The target is a CdiI immunity protein domain-containing protein from Mycobacteriaceae: MASTYRETINHEELEIVAWGFLRSEFTSQIYSDWPIDRRVDAYLLHYGPTRLLNDGSAYNALIDCIMANIGPALRNEPGSAPEG

The starting design is a 67-residue minibinder: SIIADLVGLLHALIKYGQDRLAGIRASGDTSKAAKADIKSIKSKMRPLRSTLPEGQRALAEERARNQ

Modelled complex:
């Protein structure tokens, strides 16, 4: 029932943030000792939107979007794409 | 390389899902909500497990190009 009125974060925005994370430096093996939560927190603090840090259900949905989009991210890797 | 980084992230996401499942199982919680959560986590992990061999193949191809 209802999603209680959707505040300011919708599914399309979560997808944009998830793709930003997947293309960011926080996927690098330099951060291999950081659990996923720590990497995502750092991404949000550096690039925003920081309001996701305060909304646990939106934050969890962001993790789900990352899980859903890592496959497409692998296939869209710049080193194998024409522009790259 | 970016492919190697993303393969590493895949391993970390699969471990994250496995750890969540193990935590629910260890808690002994058999409620309807816990069973729904287990089902949800498994369904999100299934595509990760399919994607891992794709990433490993892409990494092997990258290594072959660099010979």
């Amino acid at each position: 029932m209802a999603s209680t009125y959707r505040e300011t974060i919708n599914h399309e925005e979560l997808e944009i943030v998830a793709w930003g994370f997947l293309r960011s430096e926080f996927t690098s093996q330099i951060y291999s000792d950081w659990p996923i939560d720590r990497r995502v927190d750092a991404y949000l603090l550096h690039y925003g939107p920081t309001r996701l840090l305060n909304d646990g259900s939106a934050y969890n949905a962001l993790i789900d979007c990352i899980m859903a989009n890592i496959g497409p991210a692998l296939r869209n890797e710049p080193g194998s794409a024409p522009e790259g | 390389s970016i492919i190697a980084d993303l393969v590493g992230l895949l391993h970390a996401l699969i471990k994250y899902g496995q750890d969540r499942l193990a935590g629910i199982r260890a808690s002994g919680d058999t409620s309807k909500a816990a069973k729904a959560d287990i089902k949800s986590i498994k369904s999100k992990m299934r595509p990760l497990r399919s994607t891992l061999p794709e990433g490993q193949r892409a990494l092997a191809e990258e290594r072959a190009r660099n010979q």

The site on the target is mostly helical. It includes the nonpolar Phe21, Ile36, Met67, Ile70 and Leu74, the charged Asp64 and Arg75, and a loop carrying Ser28 and Gln29. The binder meets it with helices 1 and 2.

Every structure and outcome here is computed, with nothing measured in a lab. Each mutant is built from the baseline, the best design so far, and compared with it.

## Mutant 1: L9K

Judge the L9K mutant: does predicted binding to the target drop?

Result: Yes, it drops sharply. The binder's Leu9, on helix 1, rests against the target's Phe21, Thr27 and Ile70. With lysine there, the complex has no reliable predicted arrangement. The likely problem is the cost of burying a charge in a largely nonpolar patch.

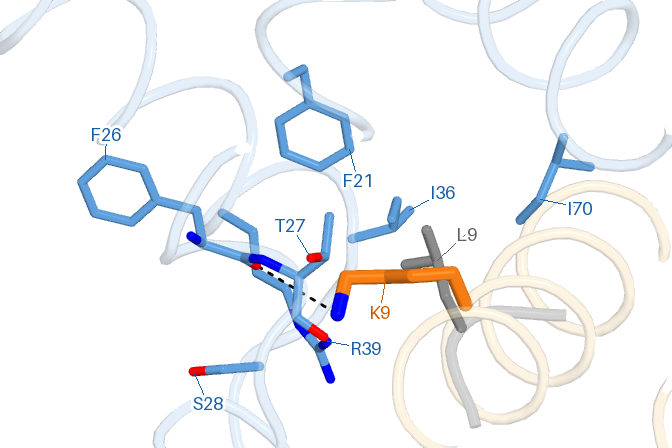
L9K near the target's Phe21, Thr27 and Ile70, with the old side chain in gray, the new one in orange and target residues in blue. In every panel, a dashed line is a polar contact in that particular model; some don't hold up in repeat predictions, and the text doesn't count them.

## Mutant 2: L13W

Gain, loss or no change in predicted binding from L13W?

Result: A large loss. The binder's Leu13, a turn along from Leu9, touches the target's Ile36, Met67 and Ile70. Tryptophan keeps the first two and reaches Ile63 and Ile66, but gives up Ile70. Touching more residues need not mean fitting better, and the rigid ring may be too bulky here.

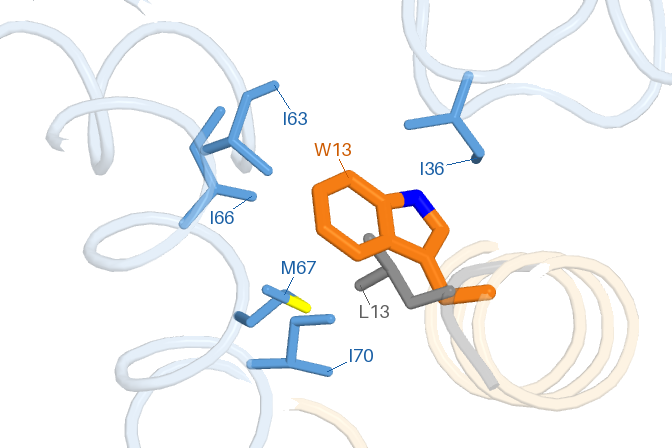
L13W among the target's Ile36, Ile63, Ile66, Met67 and Ile70.

## Mutant 3: L10Q

Is L10Q a predicted improvement over the baseline?

Result: No, it's a step backward. Leucine and glutamine at this helix 1 position both touch the target's Ile70, so the difference probably lies in chemistry. A polar amide is a poor partner for a hydrocarbon side chain.

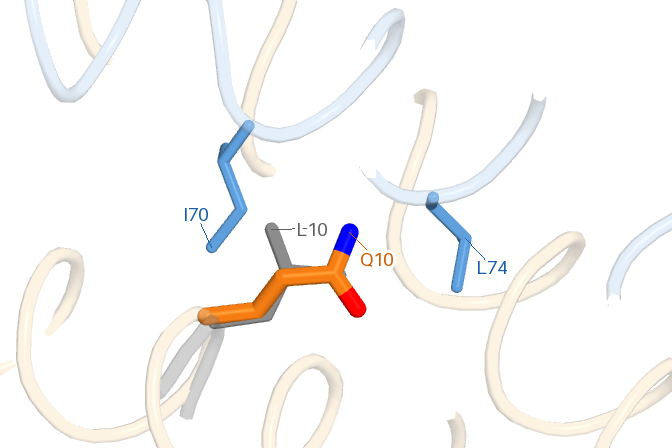
L10Q beside the target's Ile70 and Leu74.

## Mutant 4: A4T, L6I, E54D

Judge the mutant with A4T, L6I and E54D: does predicted binding drop?

Result: Yes, it drops. On helix 1, Thr4 only grazes the target's Gln29, losing the hydrogen bond made by Ala4's backbone. The binder's Ile6 keeps the target's Leu74 but trades Ala73 for Ile70. On helix 2, the shorter Asp54 loses Glu54's salt bridge to the target's Arg75. Any of these could contribute.

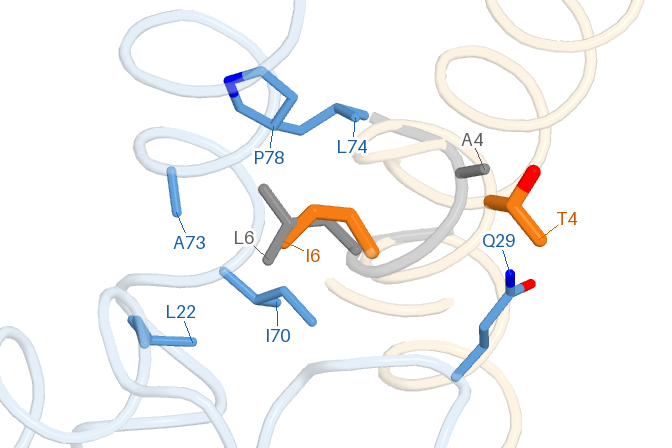
L6I and A4T with the target's Gln29, Ile70, Ala73 and Leu74.

## Mutant 5: I3E, L9Y, A12L

Gain, loss or no change in predicted binding from I3E, L9Y and A12L?

Result: A large loss, with no dependable placement of the binder. In the baseline, the binder's Ile3 lies against the target's Glu77, and its Ala12 against the target's Ile36. Glutamate could repel Glu77, while larger side chains at 9 and 12 could crowd the interface. These effects can't be separated.

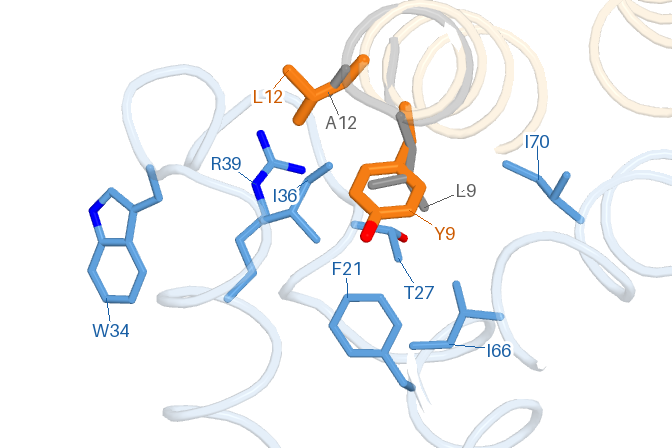
L9Y and A12L near the target's Phe21, Thr27, Ile36 and Ile70.

## Mutant 6: L10I, L13N, L48M

Do L10I, L13N and L48M improve on the baseline's predicted binding?

Result: No, they're a long step backward. The binder's Ile10 still meets the target's Ile70, and Met48 on helix 2 adds Ile70 to its Met67 contact. But Asn13 keeps only the target's Ile36, and the binder's Leu9 and Lys44 each lose some packing. A small polar residue at 13 is a plausible cause, though it isn't tested alone.

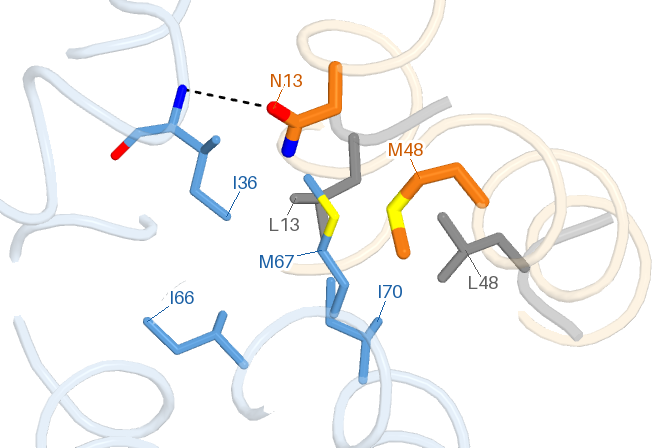
L13N and L48M with the target's Ile36, Met67 and Ile70.

## Mutant 7: K44Y, T51Y, G55A

Judge the mutant with K44Y, T51Y and G55A: does predicted binding drop?

Result: Yes, steeply. All three changes sit on helix 2. Tyr44 still lies against the target's Asp64 and Met67 but cannot form lysine's salt bridge to Asp64. Tyr51 turns glancing contacts with the target's Gly71 and Leu74 into packing and hydrogen-bonds to Arg75, while Ala55 makes no lasting contact.

The binder's Glu54 also loses its salt bridge, and its Leu48 leaves the target's Met67. The gains, including a bridge from the binder's Arg20 to the target's Asp64, apparently don't compensate.

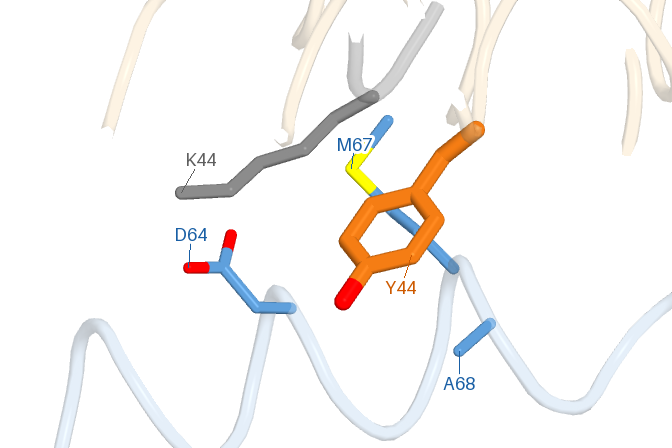
K44Y beside the target's Asp64, Met67 and Ala68.

## Mutant 8: D5T

Gain, loss or no change in predicted binding from D5T?

Result: Loss. Near the start of helix 1, Asp5 touches the target's Thr27 and Ser28 and hydrogen-bonds to the backbone of Gln29. Threonine retains only Thr27. Aspartate's carboxylate is a good acceptor for a backbone NH, and losing that bond probably loosens the hold on the loop.

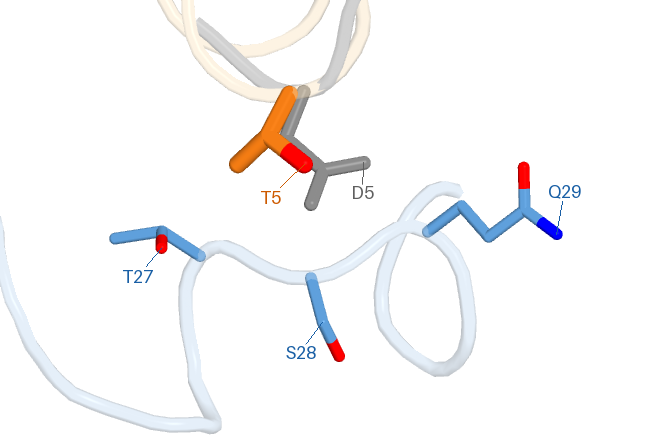
D5T next to the target's Thr27, Ser28 and Gln29.

## Mutant 9: L6Y, L9F, L48K

Is the mutant with L6Y, L9F and L48K a predicted improvement?

Result: No, it's far behind, and its position on the target is uncertain. The binder's Leu6 had covered the target's Ala73 and Leu74, Leu9 the Phe21 patch, and Leu48 the target's Met67. Two rings and a charge may disrupt that packing, but no single change can be blamed.

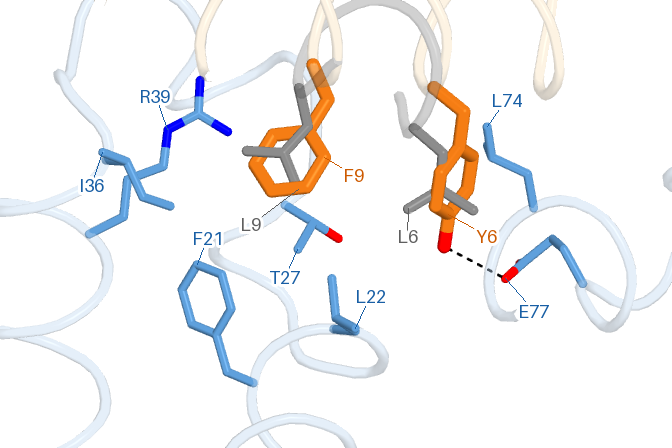
L9F and L6Y near the target's Phe21, Thr27 and Leu74.

## Mutant 10: D5R

Judge the D5R mutant: does predicted binding drop?

Result: Yes, it drops. The binder's Arg5 touches and hydrogen-bonds to the target's Thr27, but loses Ser28 and the Gln29 backbone. Threonine lost the same two contacts, which suggests that this particular link to the loop matters more than simply having a hydrogen bond.

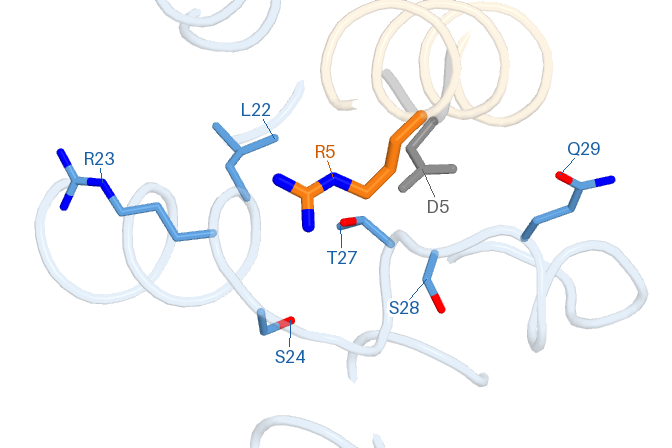
D5R alongside the target's Thr27, Ser28 and Gln29.

## Mutant 11: L10N, L13Y, K44R

Gain, loss or no change in predicted binding from L10N, L13Y and K44R?

Result: A large loss. The binder's Asn10 still touches the target's Ile70, and Arg44 preserves the salt bridge to the target's Asp64. Tyr13 keeps leucine's partners and adds the target's Ile63 and Ile66. Lost contacts don't explain this outcome, but an amide at 10 and a ring at 13 echo mutants 3 and 2.

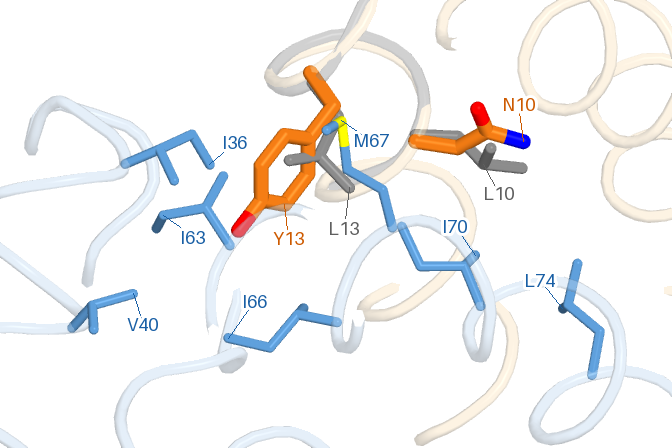
L13Y and L10N with the target's Ile36, Ile63, Ile66, Met67 and Ile70.

## Mutant 12: I3Y

Is I3Y a predicted improvement over the baseline?

Result: No, it's about on par. The binder's Ile3 touches only the target's Glu77. Tyrosine adds Leu74, Gly79 and Ser80, hydrogen-bonding to the backbone of the last two, while the binder's Leu6 loses the target's Ala73. The new bonds may be worth little because they involve the target's probably flexible tail.

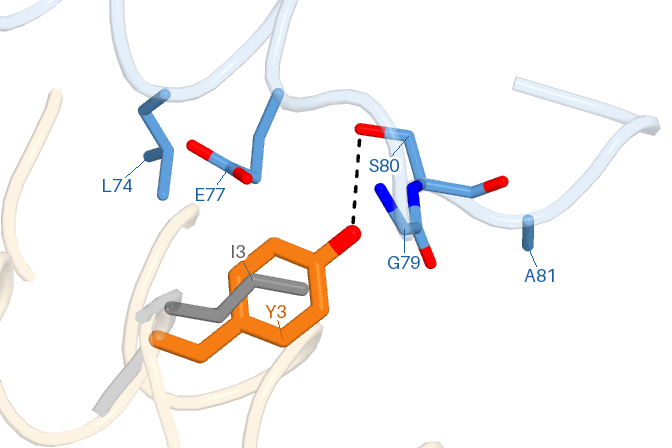
I3Y with the target's Leu74, Glu77, Gly79 and Ser80.

## Mutant 13: K32R

Judge the K32R mutant: does predicted binding drop?

Result: No, it climbs, and K32R joins the baseline. Neither lysine nor arginine at this helix 2 position holds a contact with the target, and both are positively charged. The contacts offer no explanation for the gain.

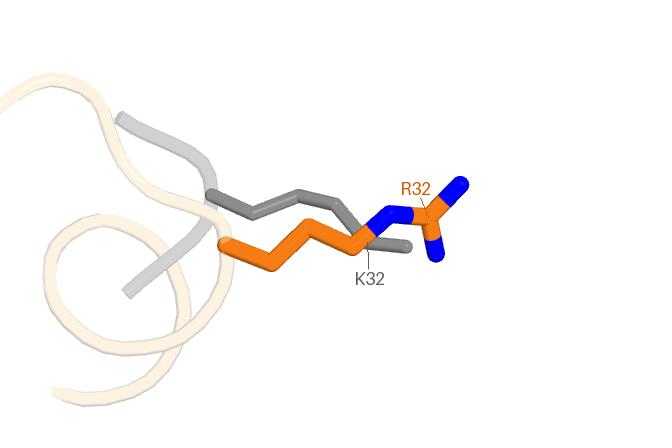
K32R, with no target residue close enough to draw.

## Mutant 14: A12V

Gain, loss or no change in predicted binding from A12V?

Result: Essentially no change. Valine on helix 1 reaches the target's Pro35 as well as Ile36, but the binder's Leu9 loses a contact it makes with Ile36 in this baseline. The two may cancel, and the baseline keeps alanine.

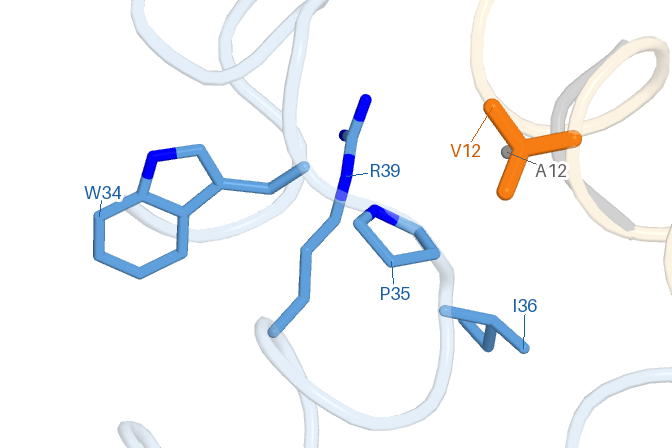
A12V beside the target's Pro35 and Ile36.

## Mutant 15: P53A

Is P53A a predicted improvement over the baseline?

Result: Yes, an improvement, and it is carried forward with K32R. Neither residue at binder position 53 steadily touches the target. Alanine suits a helix better than proline does, so it might settle helix 2 next to Glu54, but the contacts don't establish that.

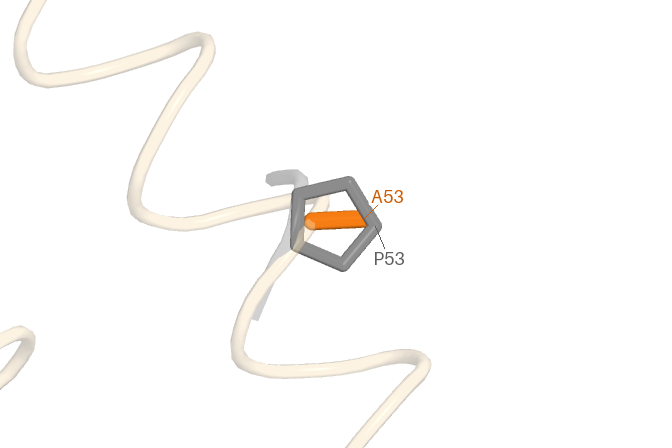
P53A, with no target residue near enough to show.

## Mutant 16: A12V, G17L, D37E

Judge the mutant with A12V, G17L and D37E: does predicted binding drop?

Result: No, it climbs, and all three changes enter the baseline. Where Ala12 now only brushes the target's Ile36 and Arg39, valine packs against Pro35 and Ile36. Further along helix 1, Leu17 reaches the target's Met67, where glycine made no lasting contact. Position 37, on helix 2, has no steady partner before or after.

The binder's Leu9 stops packing against the target's Ile36, and its Lys44 against Asp64, though that salt bridge survives. A12V alone was neutral on an earlier baseline, so Leu17's nonpolar contact is a tempting explanation, but the credit belongs to the set.

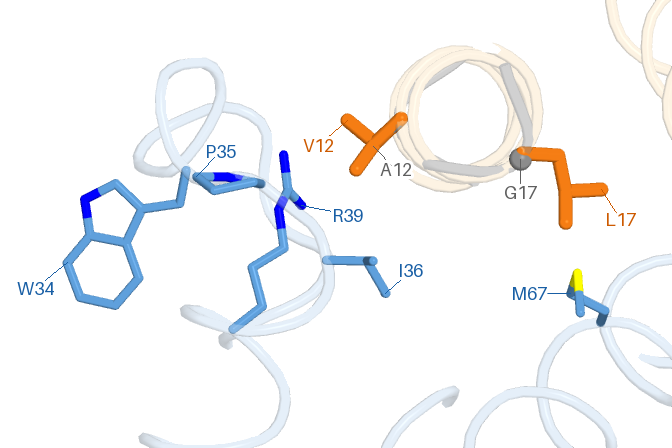
A12V and G17L with the target's Pro35, Ile36 and Met67.

## Mutant 17: L9V, L17F, L48I

Gain, loss or no change in predicted binding from L9V, L17F and L48I?

Result: Loss. The binder's Phe17 and Ile48 both stay on the target's Met67. The shorter Val9, however, keeps only the target's Thr27, dropping Phe21, Arg39 and Ile70. The binder's Val12, Leu13 and Tyr16 each lose a partner too. An underfilled patch at 9 is a reasonable guess, though three changes come together.

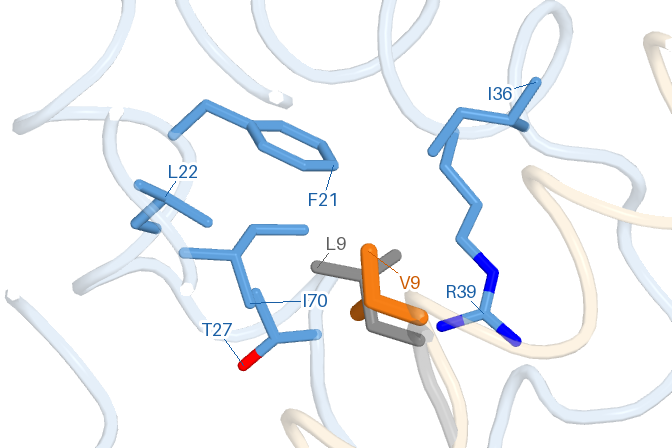
L9V near the target's Phe21, Thr27, Arg39 and Ile70.

## Mutant 18: L10V

Is L10V a predicted improvement over the baseline?

Result: No, it's roughly level, so leucine stays. The binder's Val10 still touches the target's Ile70. Since glutamine did worse here, nonpolar character seems to matter more than length.

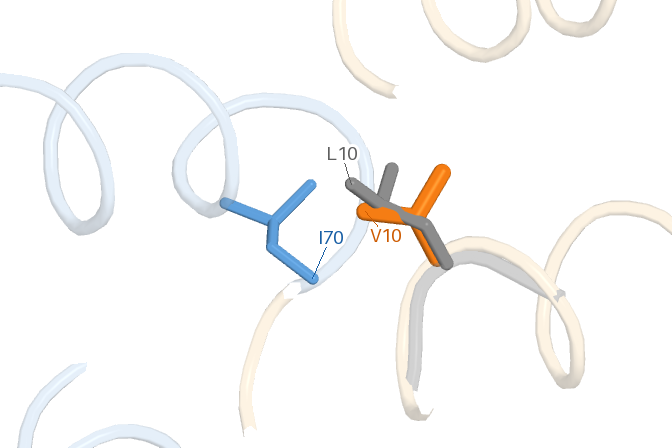
L10V against the target's Ile70.

## What this target wants

The best design is mutant 16, which carries A12V, G17L, K32R, D37E and P53A. It has a confidently modelled interface and is predicted to bind far better than the starting design.

Its sequence is: SIIADLVGLLHVLIKYLQDRLAGIRASGDTSRAAKAEIKSIKSKMRPLRSTLAEGQRALAEERARNQ

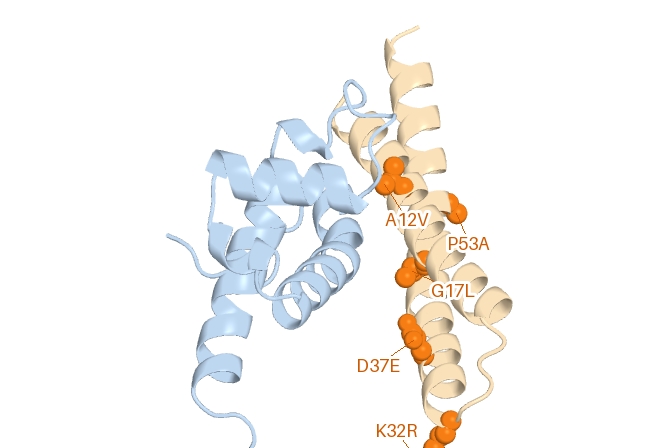
The final complex, with the target in pale blue, the binder in pale orange and side chains that differ from the start as orange spheres.

The predictions favor a face of medium-sized aliphatic side chains on helix 1. The binder's Leu9 covers the target's Phe21, Thr27 and Ile70, and its Leu13 covers Ile36, Met67 and Ile70. Every mutant that replaces either one falls behind. Binder position 10 accepts leucine or valine. The binder's Leu6, Val12, Tyr16, Leu17 and Leu48 extend the packing, though their individual worth is less certain.

Around that face, the predictions favor the binder's Asp5 bonded to the target's Gln29 backbone. The best design also pairs its Lys44 with the target's Asp64 and its Glu54 with Arg75, although these bridges are only tested alongside other changes. Away from the interface, arginine at binder position 32 and alanine at 53 are favored for reasons the contacts don't reveal.

The predictions argue against a charge at binder position 9, a polar amide at 10, a bulky ring at 13, and replacing Asp5 with a residue that lets go of the loop. Extra contacts alone are a poor guide to predicted binding at this site.